Researcher: The target is a glycosyltransferase subfamily 4-like N-terminal domain-containing protein from Acidobacteriota.

Target sequence: MALKGRRVLFVSYNGMLDPLGQSQVIPYLRELGKRGIFFTLLSFERAAAFESDGRARCAELRDRLGADNIDWHWLRYHQKPSLPATIYDVLSGIRYAAKLVKRNKIEMVHARSHIPATIALALKKDSPSRLSLTCADC

Starting binder sequence: GEEEEMEEEYRAFASSLDEDDVRLLFKVMMIMMEQKKAAAKKKGKKGMAKKVKKAMKKNKKLMKKYYESDPDEQLKILVEILMIFSKAMN

A model of the two together, with the target as the first chain:
């Protein structure tokens, strides 16, 4: 998606410290950023990101993305096959994303896959006239 | 067995939710079931779409009953809603 001058929230259930985040999401956002899109990025990072080495990696990556005008935020991915863990991630994702939408005056939410799509749809239901939604791999 | 472990896990989870959590949970579950139903219809899986539709109807009734119930009954209803949701999503 390429919307020049727009403020976009990108929601990814894959973490940015993971290979898919590194190889697919980050290059995509950097390329679109060159076209004038201002991204806020919300991702779900694995438990390792919250240990001392992972915290340092996150701080470093946040600074690099910030230099590219990508405002990166992250939550804990609860890596369990249980339904409660997924629900918890979705609920915390919605609450955090709602704050980001207000703070960064987000005009569009871009979601990749079903869990981010759920978050985006919940946000849209709360702000139907102000917020557009796009979804990939849904 | 495995279902008893799942029910115990769901009871513990349900006990941790405040009223704001529950309102958001109900909204999320309906969104997720609607998405599942739509995906099943797109893939021509009519049996799955009907299964999800039935679960949505059952959970809508239980969600209404939840708001009419005292806290002990609310916990039981939440666990039932989660079990129905889990089966619909698997």
């Amino acid at each position: 998606m390429a919307l020049k001058g727009r403020r976009v929230l990108f929601v990814s259930y894959n973490g940015m410290l993971d290979p898919l985040g590194q190889s697919q999401v980050i290059p995509y956002l950097r390329e679109l950023g060159k076209r004038g899109i201002f991204f806020t990025l919300l991702s779900f990072e694995r438990a390792a990101a919250f240990e001392s080495d992972g915290r340092a990696r996150c701080a470093e990556l946040r600074d690099r993305l910030g230099a590219d005008n990508i405002d990166w935020h992250w939550l804990r991915y609860h890596q369990k096959p249980s339904l409660p863990a997924t629900i918890y991630d979705v609920l915390s994702g919605i609450r955090y994303a709602a704050k980001l939408v207000k703070r960064n005056k987000i005009e569009m939410v871009h979601a990749r896959s079903h869990i981010p799509a759920t978050i985006a749809l919940a946000l849209k239901k709360d702000s139907p006239s102000r917020l557009s939604l796009t979804c990939a791999d849904c | 067995g495995e279902e008893e472990e799942m029910e115990e896990e769901y009871r513990a989870f349900a006990s941790s939710l405040d009223e704001d959590d529950v309102r958001l949970l109900f909204k999320v579950m309906m969104i997720m079931m609607e998405q599942k139903k739509a995906a099943a219809k797109k893939k021509g899986k009519k049996g799955m779409a009907k299964k999800v539709k039935k679960a949505m109807k059952k959970n809508k009734k239980l969600m209404k009953k939840y708001y009419e119930s005292d806290p002990d009954e609310q916990l039981k209803i939440l666990v039932e809603i989660l079990m129905i949701f889990s089966k619909a999503m698997n």

All structures and effects discussed here are computed rather than measured: the complexes are predicted, and each change is judged at the modelled binding interface.

Researcher: Begin with L25→T, in the binder's helix 2. True or false: this variant binds the target less tightly than the starting design does.

Modeller: False; it is predicted to bind more tightly, so T25 enters the working design. The binder's L25 packs against the target's I87, while T25 only grazes I87 and L91. Those contacts don't explain the gain, since the smaller, more polar side chain appears to touch the target less.

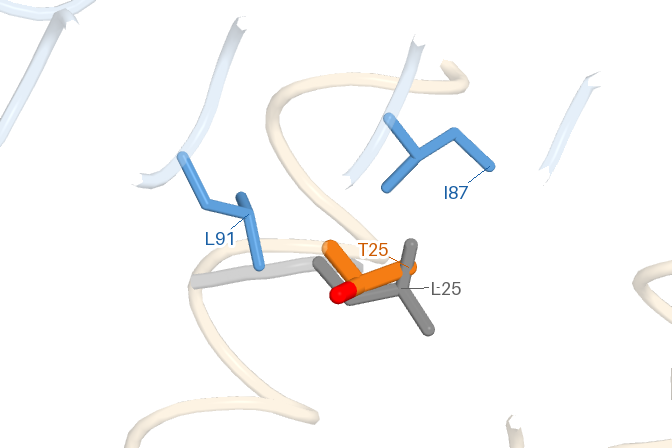
Close-up of L25→T, with the old side chain in gray, the new one in orange and the target's I87 and L91 in blue. Only one of the repeated predictions is pictured each time, with dashes for its possible hydrogen bonds; the discussion ignores those that don't recur across predictions.

Researcher: Next, a double variant in helix 1: E9→Q with Y10→A. Would it outcompete the working design for the target?

Modeller: No, plausibly it would lose, and by a large predicted margin. The working design keeps E9 and Y10. There, E9 forms a salt bridge with the target's K80, hydrogen-bonds to S82 and packs on P84, which Y10 also covers. Q9 rests on P81 instead, and A10 has no steady contact. Losing a charge and an aromatic ring probably both matter, but the pair can't be separated.

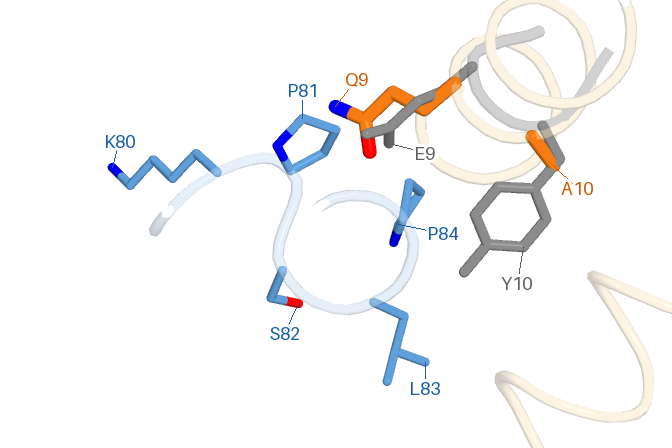
Close-up of E9→Q and Y10→A, with the target's K80, P81, S82, L83 and P84.

Researcher: In helix 2, take D21→E together with L24→I. Where does that variant land relative to the working design?

Modeller: Far below it, by prediction, so D21 and L24 stay. E21 still makes the salt bridge that D21 makes with the target's R95. L24 packs on L91, I94 and R95, whereas I24 keeps only L91 and I94. The lost contact with R95 may contribute, but it looks small beside so large a drop, and the two substitutions were not tested apart.

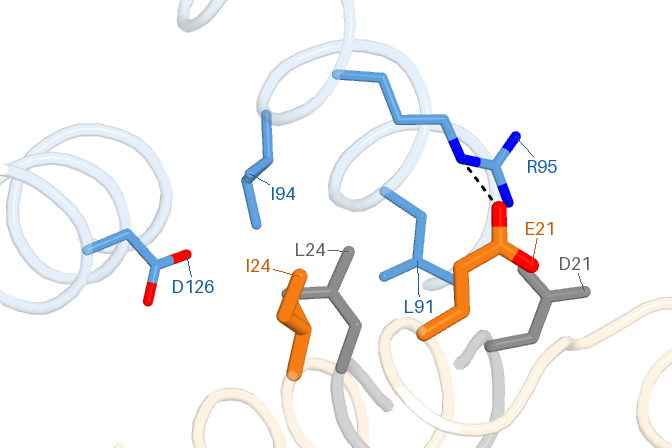
Close-up of D21→E and L24→I, with the target's L91, I94, R95 and D126.

Researcher: If we introduce M29→L and Q35→M, both in helix 2, should we expect the binder to improve?

Modeller: Yes, improvement is expected, and both substitutions are carried forward. M29 hardly meets the target's I87, but L29 packs on it. Q35 hydrogen-bonds to T118; M35 gives that up and packs on H114, A117 and L121. In helix 4, the binder's L82 also gains a contact with L83. A likely reason is that greasy side chains suit these largely nonpolar surfaces, though the pair's gain can't be divided between them.

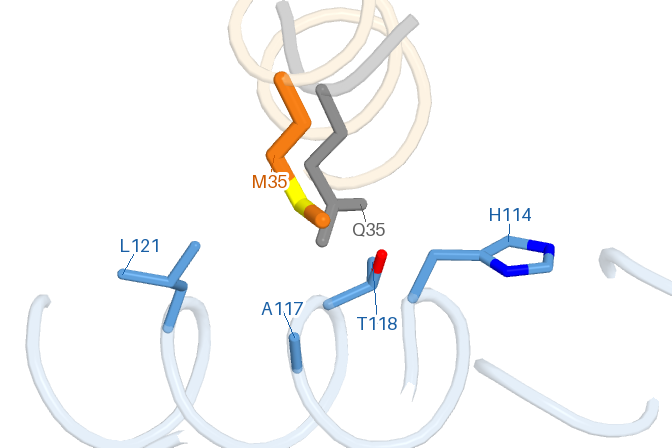
Close-up of Q35→M, with the target's H114, A117, T118 and L121.

Researcher: Now L82→K, alone, in helix 4. True or false: the variant binds less tightly than the working design does.

Modeller: True, it is predicted to bind far less tightly, and L82 remains. In the working design L82 packs on the target's L83. With K82, the model can't place the interface reliably, so there are no new contacts to interpret. A charged lysine is probably a poor replacement for leucine beside another leucine.

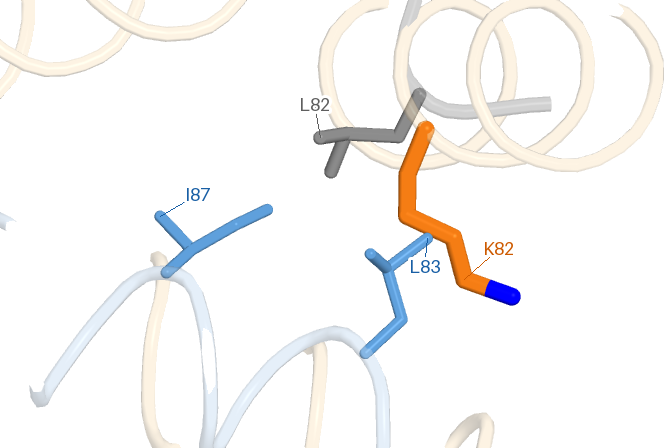
Close-up of L82→K, with the target's L83 and I87.

Researcher: Would a variant with E9→R in helix 1 and L24→Q in helix 2 outcompete the working design?

Modeller: No, plausibly it would lose badly. E9 and L24 are retained. E9's hydrogen bond to the target's S82 and its packing on P84 give way to R9 brushing P81 and S82. L24's packing on L91, I94 and R95 fades to light touches from Q24 on L91, I94 and D126. T25 and L82 lose their contacts too. Reversed charge at one site and added polarity at the other both look unfavorable, with their shares unknown.

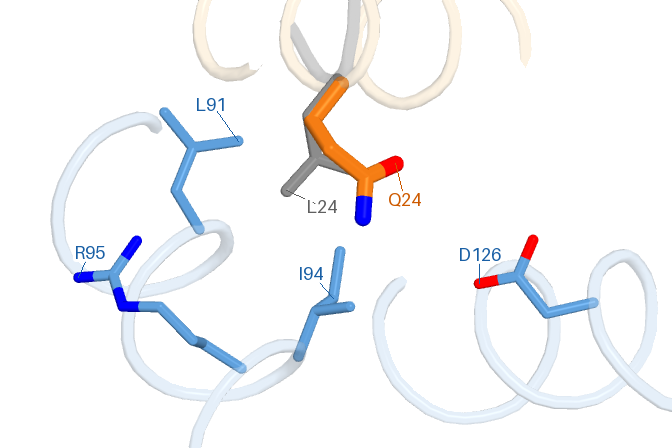
Close-up of L24→Q, with the target's L91, I94, R95 and D126.

Researcher: Staying in helix 2, where does D21→S plus L24→F land relative to the working design?

Modeller: Well below it, according to the prediction, so neither substitution is kept. D21 has a salt bridge with the target's R95, and L24 packs on L91, I94 and R95. Neither S21 nor F24 gets a trustworthy placement in the model. Serine has no charge to offer R95, and phenylalanine is bulkier than leucine; either could hurt, but the variant doesn't say which does.

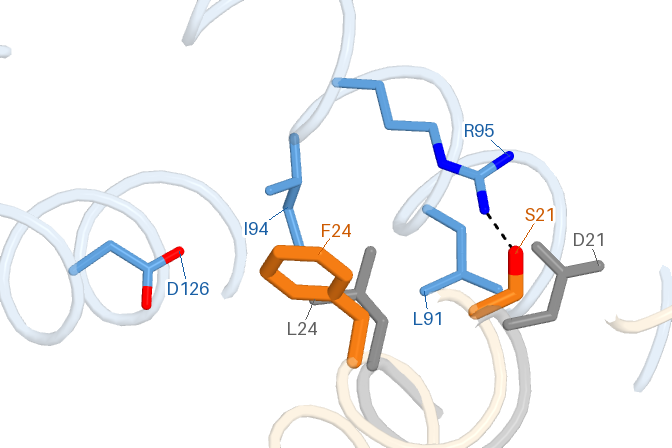
Close-up of D21→S and L24→F, with the target's L91, I94, R95 and D126.

Researcher: If we introduce K27→E in helix 2, a full charge reversal, should we expect the binder to improve?

Modeller: No, no meaningful change is expected, and the working design keeps K27. K27 makes a salt bridge with the target's D126. E27 places a like charge near D126 but packs on A122 and K125, while the binder's I31 loses its contact with K125. The new packing may offset the lost attraction, so this salt bridge doesn't look essential.

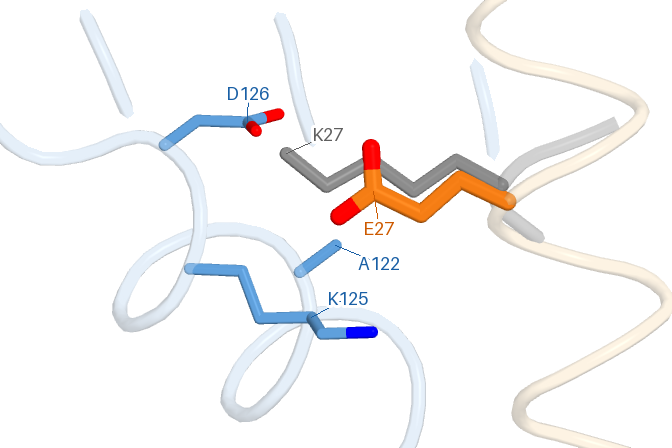
Close-up of K27→E, with the target's A122, K125 and D126.

Researcher: Combine E9→S in helix 1 with D21→Y in helix 2. True or false: this variant binds less tightly than the working design does.

Modeller: True, weaker binding is predicted, and the working design is unchanged. E9's hydrogen bond to the target's S82 and packing on P84 are replaced by S9 packing on P81. Y21 still lies against R95, but D21's salt bridge is gone. T25 and L82 also lose their contacts with I87 and L83. Removing two negative charges is a plausible cause, though neither substitution is tested alone.

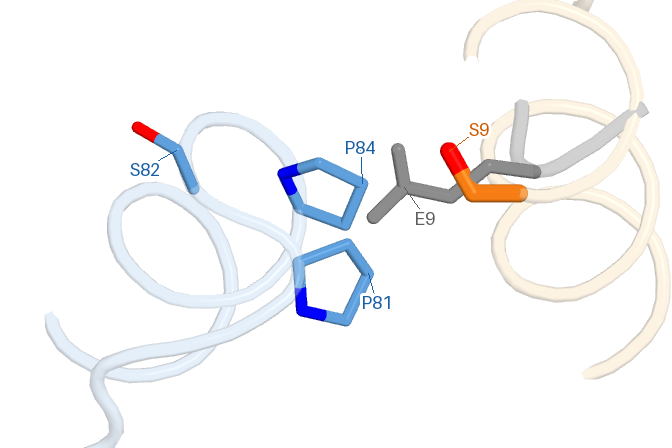
Close-up of E9→S, with the target's P81, S82 and P84.

Researcher: Would F13→V in helix 1, with L82→G in helix 4, outcompete the working design for the target?

Modeller: No, plausibly it would fall far behind, so F13 and L82 stay. F13 packs on the target's P84 and I87, but V13 barely reaches P84. G82 has no steady contact where L82 packs on L83. M6 gains P84 and F85 gains I87, yet Y10, T25 and M35 each lose a contact. Both substitutions shrink a hydrophobic side chain, which probably costs contact area.

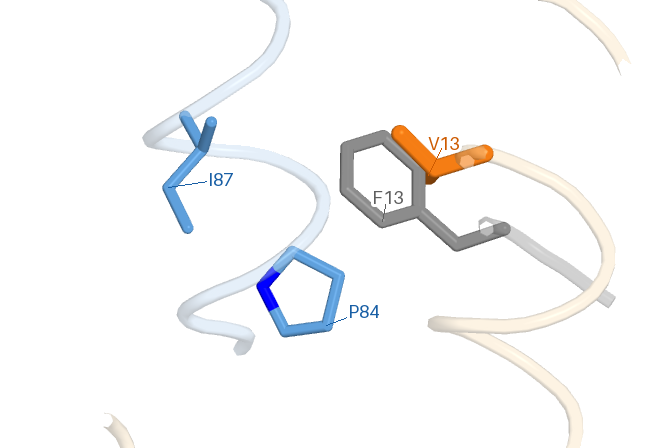
Close-up of F13→V, with the target's P84 and I87.

Researcher: Turn to helix 3 and E68→K. Where does it land relative to the working design?

Modeller: On par, by prediction; E68 is kept. Neither E68 nor K68 has a steady contact with the target. Even a reversed charge seems to matter little at a position this detached from the interface.

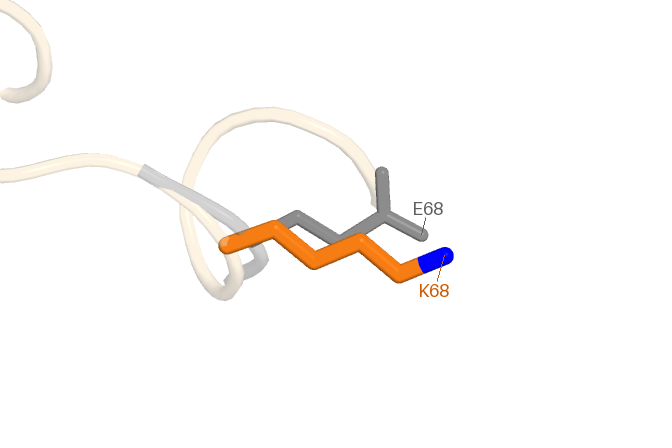
Close-up of E68→K, where no target residue is close enough to be drawn.

Researcher: If we introduce D20→E in helix 2, should we expect the binder to improve?

Modeller: No, no meaningful change is expected, and D20 stays. Both D20 and E20 only skim the target's R95. The neighboring L24 loses its packing on R95, without a visible penalty in the prediction. The charge is the same and the side chain only slightly longer, which fits a neutral result.

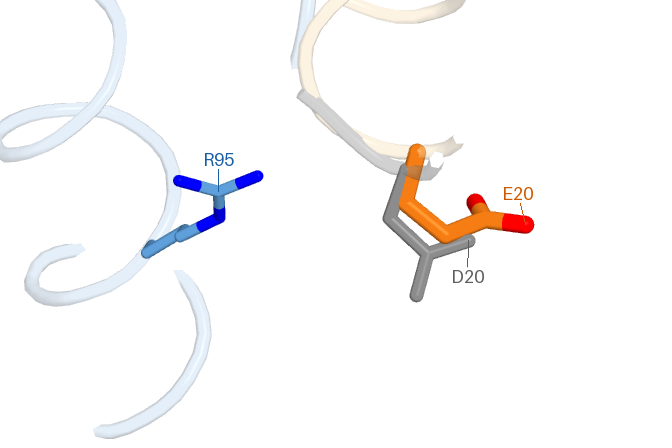
Close-up of D20→E, with the target's R95.

Researcher: Pair K27→R with M35→H, both in helix 2. True or false: the variant binds less tightly than the working design does.

Modeller: True, it is predicted to bind less tightly, so K27 and M35 remain. R27 keeps the salt bridge with the target's D126 and adds packing on K125, although I31 loses its own contact there. M35 packs on H114, A117 and L121; H35 holds only H114. The more polar histidine may suit this patch less well, but the pairing leaves that unproven.

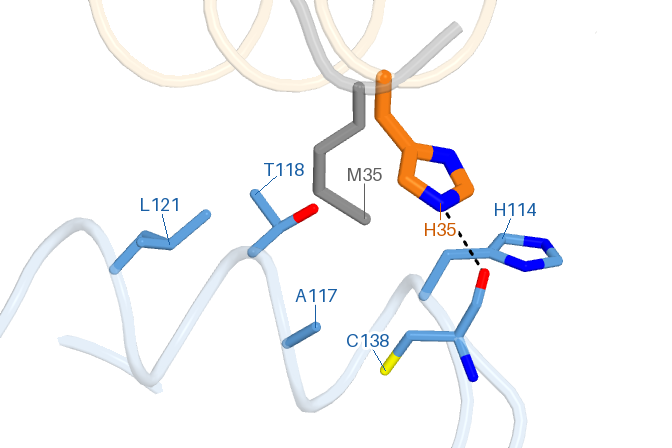
Close-up of M35→H, with the target's H114, A117, T118, L121 and C138.

Researcher: Would E9→G in helix 1 plus L82→H in helix 4 outcompete the working design?

Modeller: No, plausibly it would lose by a wide margin, and neither is adopted. G9 has no steady contact, so E9's hydrogen bond to the target's S82 and packing on P84 vanish. L82 packs on L83, while H82 merely grazes I87. F13 gains Y88, but T25 loses I87. Glycine has no side chain to replace what glutamate does, though H82 may share the blame.

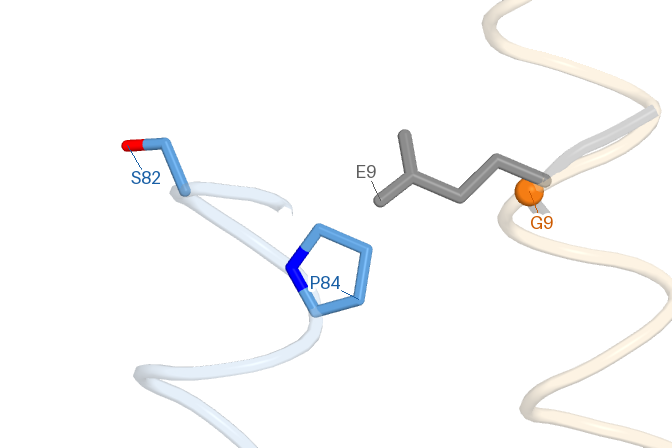
Close-up of E9→G, with the target's S82 and P84.

Researcher: Consider E9→N in helix 1 with L29→P in helix 2. Where does the variant land?

Modeller: Far below the working design in the predictions, so E9 and L29 are kept. E9 hydrogen-bonds to the target's S82 and packs on P84; L29 packs on I87. Neither replacement can be positioned reliably. Proline tends to disrupt helices, so P29 may well damage helix 2 itself, but N9's part can't be ruled out.

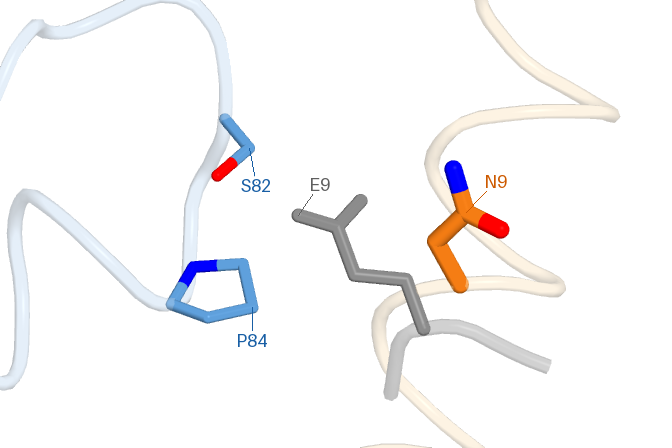
Close-up of E9→N, with the variant laid onto the earlier design's pose and the target's S82 and P84 drawn.

Researcher: If we introduce T25→Y in helix 2, should we expect the binder to improve?

Modeller: No, the binder is expected to hold level, and T25 stays. Both T25 and Y25 pack on the target's I87. Around them contacts shift: E9 trades S82 and P84 for P81, Y10 loses L83, F13 gains Y88 and V28 gains L91. These gains and losses may roughly cancel, suggesting that the position tolerates a large aromatic side chain.

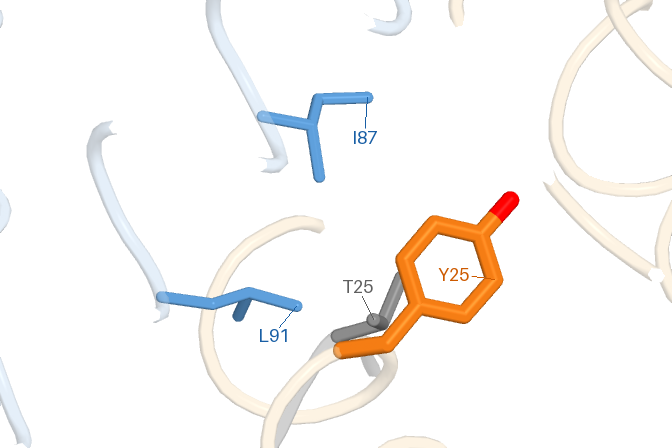
Close-up of T25→Y, with the target's I87 and L91.

Researcher: Another aromatic in helix 2: M32→Y. True or false: it binds less tightly than the working design does.

Modeller: False; predicted binding is roughly equal, and M32 is retained. M32 packs on the target's T118, while Y32 packs on I115 instead. One contact replaces another, which may be why the bulkier side chain neither helps nor harms.

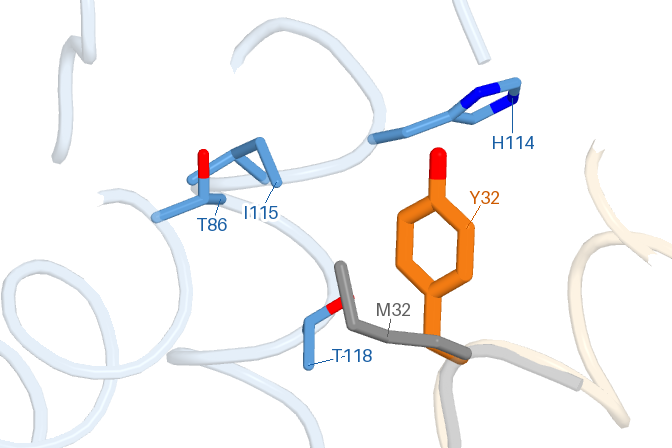
Close-up of M32→Y, with the target's T86, H114, I115 and T118.

Researcher: Would L29→E in helix 2 with F85→Y in helix 4 outcompete the working design?

Modeller: No, plausibly it would lose heavily, so L29 and F85 stay. L29 packs on the target's I87 and F85 on L83. Neither E29 nor Y85 is placed dependably in the model. Putting a charge in L29's hydrophobic setting is the likelier problem, since tyrosine keeps the aromatic ring, but no single-substitution variant confirms it.

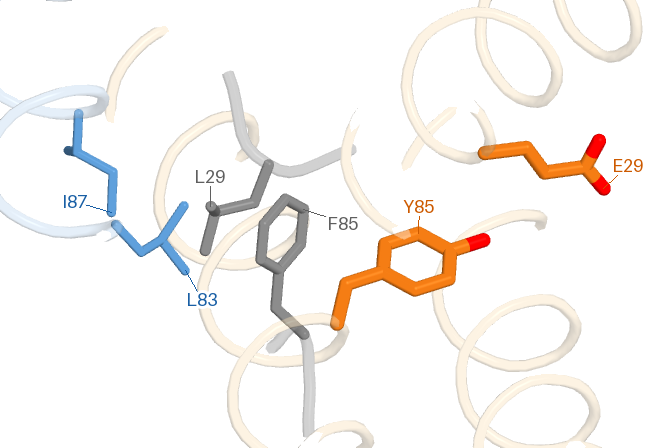
Close-up of L29→E and F85→Y, with the target's L83 and I87.

Researcher: Take L82→N, alone, in helix 4. Where does it land relative to the working design?

Modeller: Far below it, by prediction, and L82 stays. L82 packs on the target's L83; N82 only brushes I87. E9 also swaps S82 and P84 for P81, and T25 loses I87, although F85 gains it. A polar asparagine probably can't replace leucine's hydrophobic contact here.

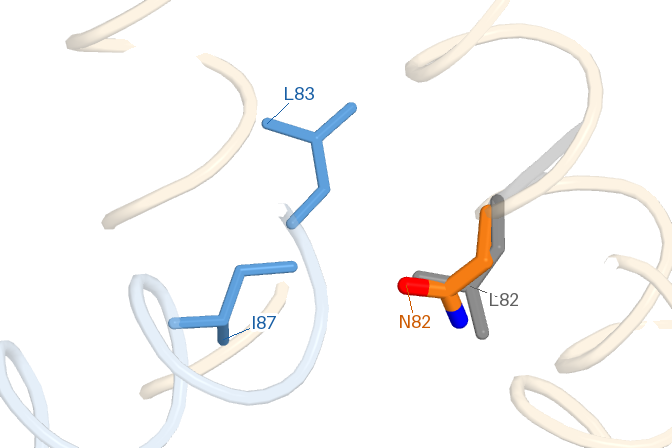
Close-up of L82→N, with the target's L83 and I87.

Researcher: Which design finishes on top?

Modeller: The one carrying L25→T, M29→L and Q35→M. It is predicted to be far better than the starting design, with a confidently modelled interface, though whether it really binds is unknown.

Final binder sequence: GEEEEMEEEYRAFASSLDEDDVRLTFKVLMIMMEMKKAAAKKKGKKGMAKKVKKAMKKNKKLMKKYYESDPDEQLKILVEILMIFSKAMN

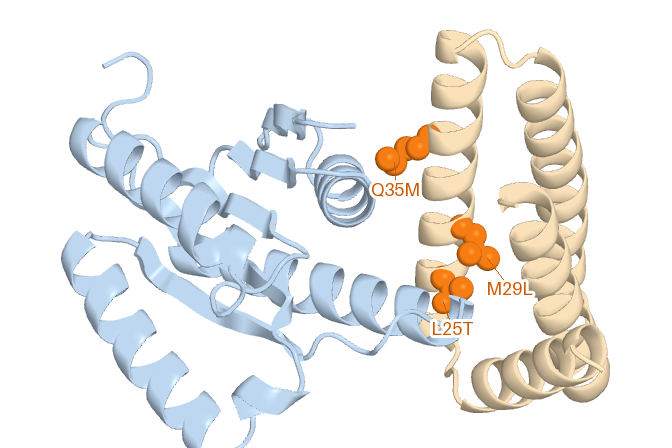
The whole final complex, with the target in pale blue, the binder in pale orange and the side chains that differ from the start as orange spheres.

Researcher: So what does this target want from a binder?

Modeller: The predictions favor a hydrophobic face with charges at its edges. The clearest requirement is leucine at 82, against the target's L83: lysine and asparagine each fail alone, and glycine and histidine fail in pairs. In helix 2, L24, L29 and M35 supply nonpolar contacts along L91 and I94, I87, and H114 to L121. F13 and Y10 cover P84 from helix 1. Support for these positions comes from paired substitutions, so it is less certain.

Among the charges, E9 near S82 and D21 facing R95 are best kept. Every variant changing either one is predicted to do worse, but always with a second substitution present. K27 is more forgiving, since glutamate alone is neutral there.

Position 25 favors threonine over leucine, for reasons the contacts don't show, and accepts tyrosine. M32→Y, D20→E and E68→K also look neutral. What to avoid is polar or charged replacements at L82, and, more tentatively, at L24 and L29, along with proline within helix 2 and the loss of E9 or D21.